A tryptophan lies among small nonpolar side chains and scattered acidic residues on the Tha p 1-like allergen from Grapholitini moths. This patch was the target site for a helical minibinder of 84 residues.

Target sequence: MQLSIVLLICTGAHFAYSYDEKYDRIEIENIVANEDIHKAVNDCILGRIDCGPYWDEVRELAAEIAVDRCAHCTERQKVVVSTYISATKSKYPDTWRQIHQMFKKIPQKL

Starting binder: NKEYKKFKSAAQYARYALLAAMALESEGMPLEEQIKQIQSDIDELKEVLKELEKAGKKEEAAEVKKAIESLEKIKEEVEEKLAQ

All structures were computed, and each effect on binding reflects a model's judgment of the interface rather than a measurement. Every step made replacements in the template, the best design up to that point.

Step 1 combined Y16F, L18K and A23R in the binder's first helix. Y16 had rested against target D50, C51 and G52, L18 against target D36, and A23 against target Y54. Predicted binding was greatly reduced, and the binder could not be placed reliably. The new charged side chains may have fitted poorly, but no single replacement could be blamed.

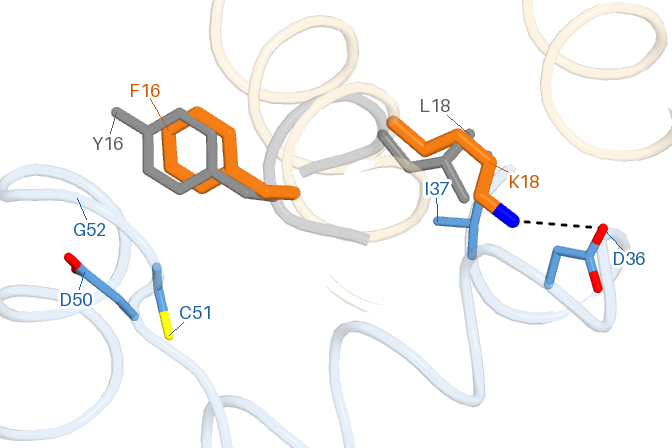
Y16F and L18K near target D36, I37, D50, C51 and G52, with old side chains gray, new ones orange and target residues blue. Each close-up shows one of several predicted models, with close polar atoms joined by dashes; the discussion ignores those that don't recur across predictions.

Step 2 made L18I, K66A and A67L around target D36, which L18 touched, K66 held in a salt bridge and A67 only grazed. The result was a large reduction in predicted binding, with no dependable arrangement of the complex. Losing the charge pair was one possible cause.

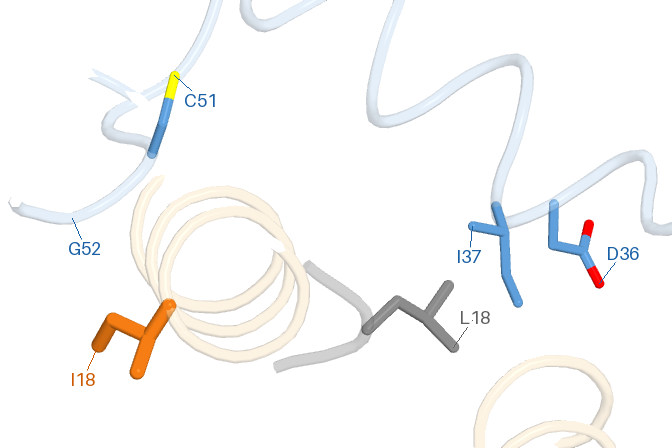
L18I laid onto the template's pose, with target D36, I37, C51 and G52.

In step 3, K66R exchanged the third-helix lysine paired with target D36 for arginine. Predicted binding improved, and this variant became the template. R66 kept the salt bridge, while binder Y16, L19 and I74 lost packing against target D50, C44 and I37, respectively. The contacts did not explain the gain, though arginine's broad guanidinium group may suit a carboxylate better.

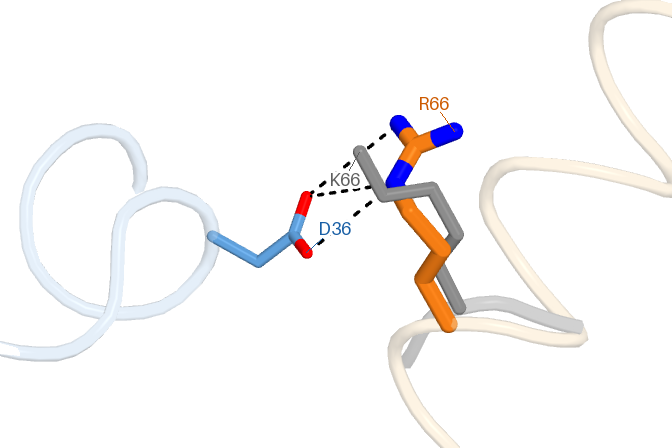
K66R beside target D36.

Step 4 introduced L18F, M22F, E27Q and I74L. In the template, L18 touched target D36 and I37, M22 touched target I31 and I37, binder E27 met target Y54, and I74 brushed target I37. Predicted binding was sharply reduced. F22 reached additionally to target E27 and N30, Q27 stayed on target Y54, and L74 made no lasting contact. Both F18 and R66 lost packing against target D36, suggesting that added bulk had disturbed that region.

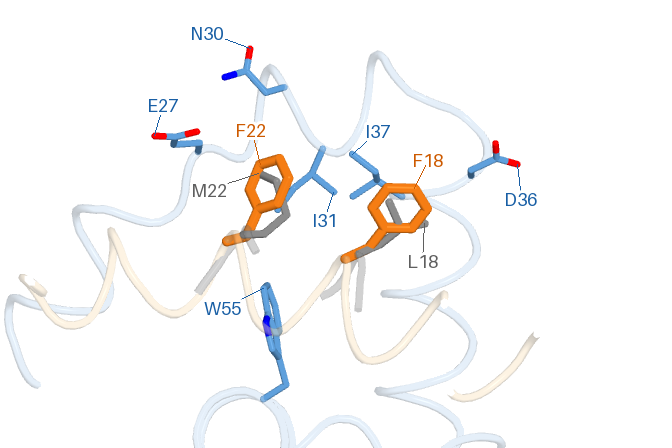
M22F and L18F among target E27, N30, I31, D36 and I37.

Step 5 tested L18F alone, at the leucine lying against target D36 and I37. This was enough to reduce predicted binding greatly, leaving the binder's position uncertain. The site probably favored leucine's particular shape over a rigid ring.

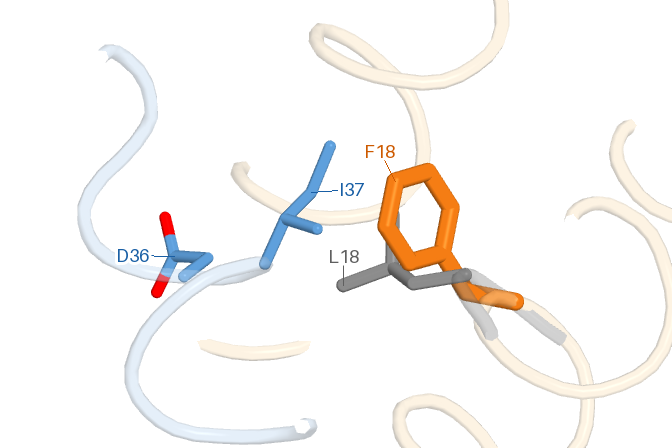
L18F superimposed on the template's pose, beside target D36 and I37.

Step 6 brought together S26A, L52A and S70I. S26 had hydrogen-bonded to target K22, R25 and Y54, and S70 to target N34, while L52 in the second helix had no regular target partner. Predicted binding was improved, and all three replacements were carried forward. A26 gave up the serine's side-chain hydrogen bonds but kept its backbone bond to target R25 and its packing on target R25 and Y54. I70 lay against target N34, D36 and I37, and binder L19 regained target C44, although binder K81 lost its salt bridge to target E27. Extra nonpolar packing may have outweighed the lost polar contacts, but the replacements were not tested separately.

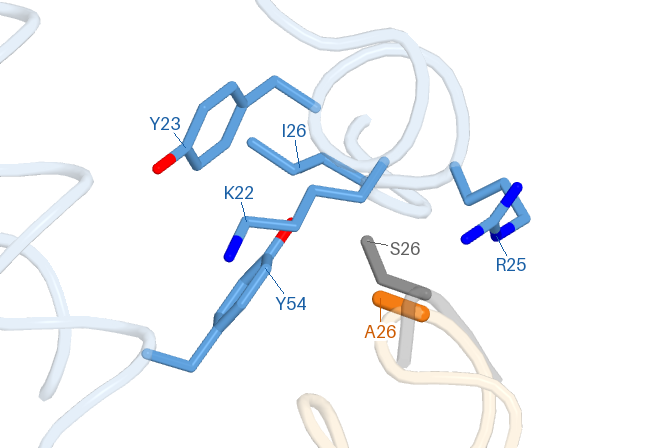
S26A with target K22, R25 and Y54.

Step 7 made L19H, A23E and E25F. L19 had nestled among target A40, V41, C44 and W55, with a backbone hydrogen bond to the tryptophan. A23 touched target Y54, and E25 skimmed target R25 and E27. A large reduction in predicted binding followed, and no trustworthy complex emerged. Polar groups at binder positions 19 and 23 may have been costly to bury.

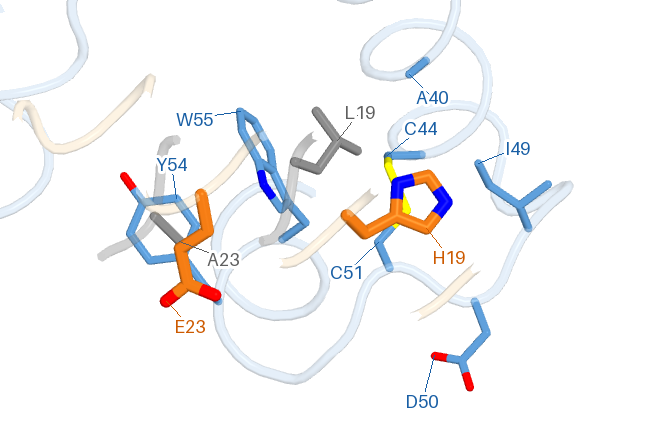
L19H and A23E near target A40, C44, Y54 and W55.

In step 8, A20Q lengthened a side chain that had no persistent contact with the target. Predicted binding was essentially unchanged, so the template was retained. Q20 only grazed target C51 and G52, probably too lightly to matter.

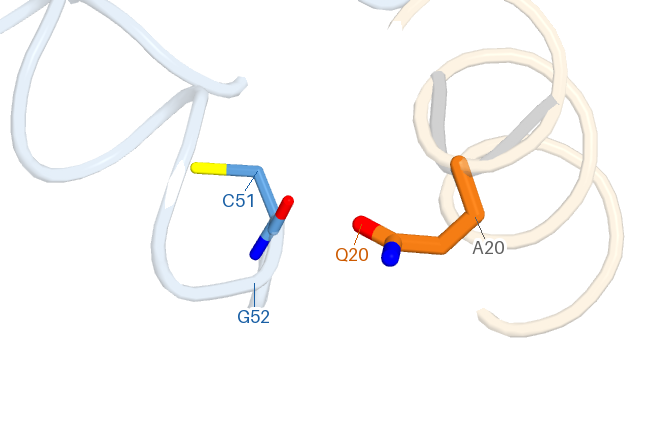
A20Q beside target C51 and G52.

Step 9 combined F7I, A26E and R66H, at residues that met target D50, target R25 and Y54, and target D36, respectively. Predicted binding was much reduced, and the new contacts could not be assigned. Histidine, shorter than arginine and mostly neutral, would be a poorer salt-bridge partner, though either other replacement could have contributed.

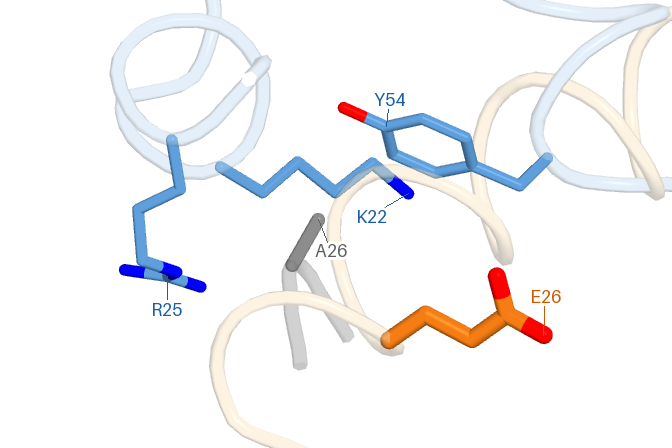
A26E laid onto the template's pose, with target K22, R25 and Y54.

Step 10 introduced R15G, A26Q, A52L and E77Q. R15 had touched target A40 and formed a salt bridge with target D43, and A26 lay against target R25 and Y54. Binder A52 and E77 had no stable partners on the target. The set reduced predicted binding severely and gave no reliable placement. Glycine removed a charge pair and may have loosened the helix, while glutamine may have crowded position 26.

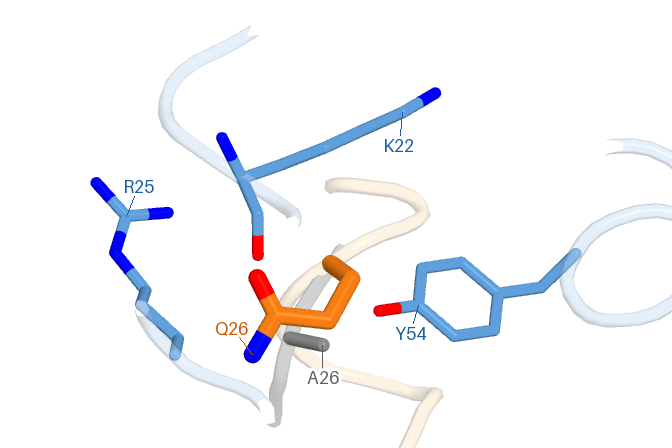
A26Q near target K22, R25 and Y54.

Step 11 made the single replacement L19Q, at the leucine surrounded by target A40, V41, C44 and W55. Predicted binding was greatly reduced, with no well-defined complex. Because glutamine is close to leucine in size, the likely problem was a polar amide in a nonpolar hollow.

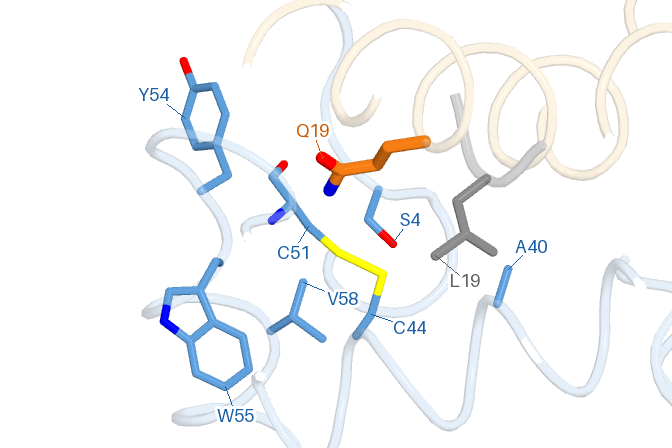
L19Q among target A40, C44, C51, Y54 and W55.

Step 12 applied L18K, L19W, A26D and E27F along the first helix. The leucines had covered target D36, I37 and the hollow beside W55, while binder A26 and E27 both touched target Y54. Here predicted binding was heavily reduced, and the binder's orientation was unresolved. With size and charge altered at several positions, the causes could not be separated.

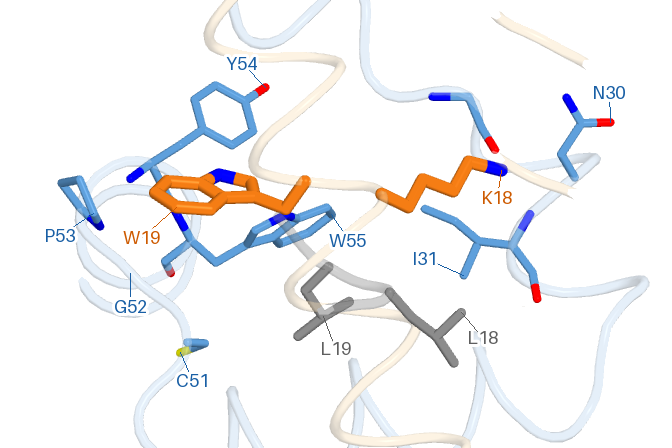
L19W and L18K superimposed on the template's pose, with target E27, I31, C51, Y54 and W55.

In step 13, R66K returned lysine to the position paired with target D36. Predicted binding was reduced. K66 still made the packing contact and salt bridge, so the contacts gave no explanation, but the preference for arginine agreed with step 3.

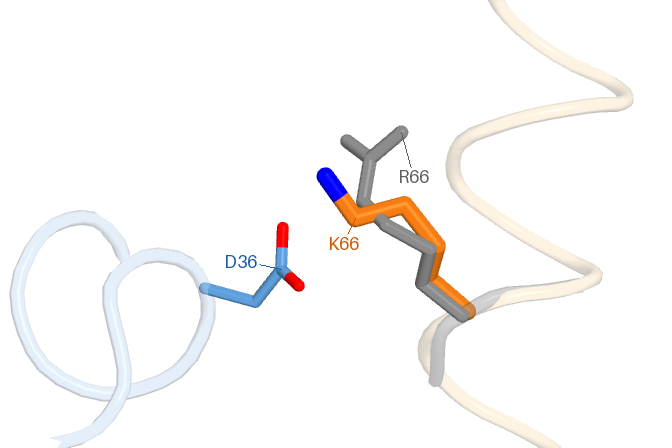
R66K beside target D36.

Step 14 made the same exchange, R15K, at the arginine touching target A40 and paired with target D43. This left predicted binding about unchanged, and the template kept R15. K15 preserved both interactions and also touched target I49, suggesting that either positive side chain could serve here.

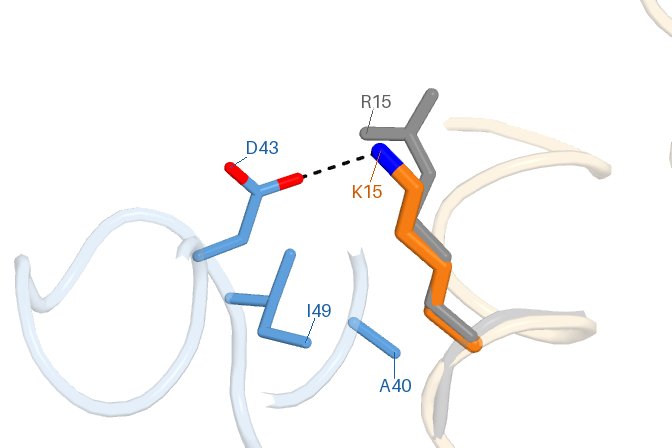
R15K with target A40, D43 and I49.

Step 15 combined A11S, A20Q, E25K and K58T. E25 had lightly touched target R25 and E27, and the other three had no consistent target contact. An improvement in predicted binding brought all four into the template. K25 formed a salt bridge with target E27, whereas S11, Q20 and T58 remained unengaged. Turning a like-charge neighbor into an opposite charge was a plausible explanation, although E25K was never tested alone.

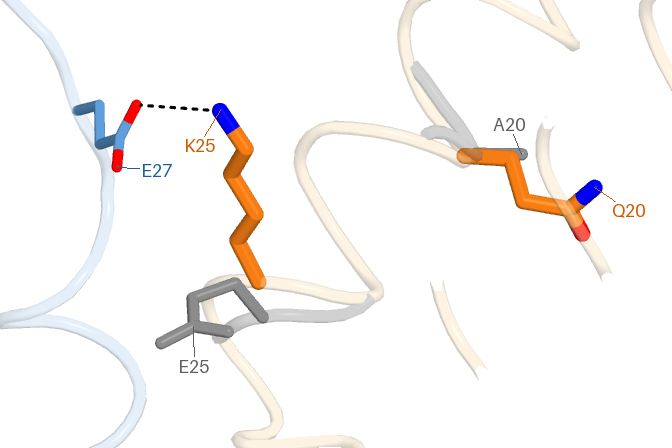
E25K and A20Q, shown with target E27.

Step 16 made L18Y, L19F, K25R and E63N. L18 had lain on target D36 and I37, L19 occupied the hollow by target W55, K25 paired with target E27, and E63 sat near the like charge of target D36. Predicted binding was strongly reduced. Binder R25 kept the salt bridge, N63 had no lasting contact, and F19 additionally reached target I49 and C51. Y18, however, left target D36 and I37 for A40, and binder Q12 lost target I49. The rings may have shifted the helix, consistent with the effect of L18F.

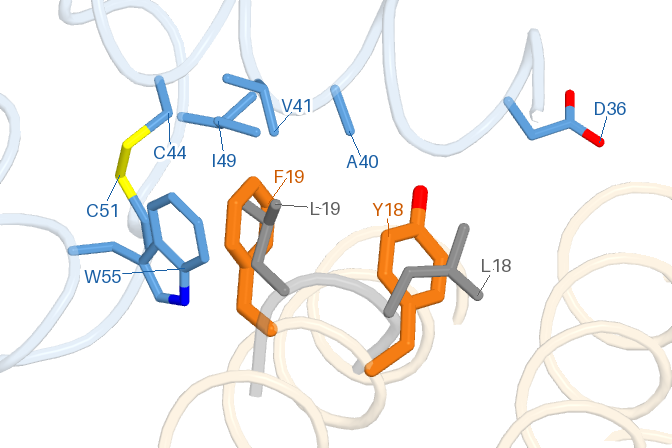
L19F and L18Y among target D36, A40, V41, C44, I49, C51 and W55.

The best design was the template from step 15, carrying A11S, A20Q, E25K, S26A, L52A, K58T, K66R and S70I. Its interface was modelled with confidence, and its predicted binding was greatly improved over the start.

Final binder: NKEYKKFKSASQYARYALLQAMALKAEGMPLEEQIKQIQSDIDELKEVLKEAEKAGKTEEAAEVKRAIEILEKIKEEVEEKLAQ

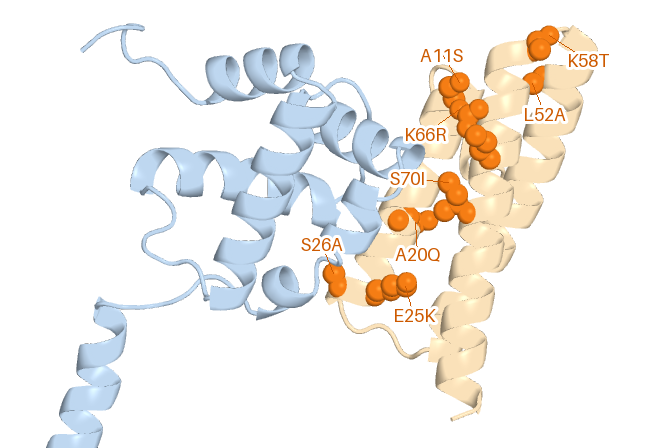
The final complex, with the target pale blue, the binder pale orange and side chains that differ from the start as orange spheres.

For this target, the predictions favored a nonpolar center bordered by positive charges. At the center were binder L19, against target A40, V41, C44 and W55, and binder L18, against target D36 and I37. Binder F7, Q12, Y16 and M22 extended the packing, and binder A23, A26 and E27 covered target Y54. Around the border, arginine was preferred at binder position 66 opposite target D36, while arginine or lysine served at position 15 opposite target D43. Binder K25 facing target E27, the small A26 and the nonpolar I70 were also favored, though only as parts of combined replacements.

The predictions argued most directly against an aromatic ring at binder position 18 and a polar side chain at 19. Combinations that removed the positive charge at 15 or 66, or put larger polar residues at 23 or 26, were also disfavored.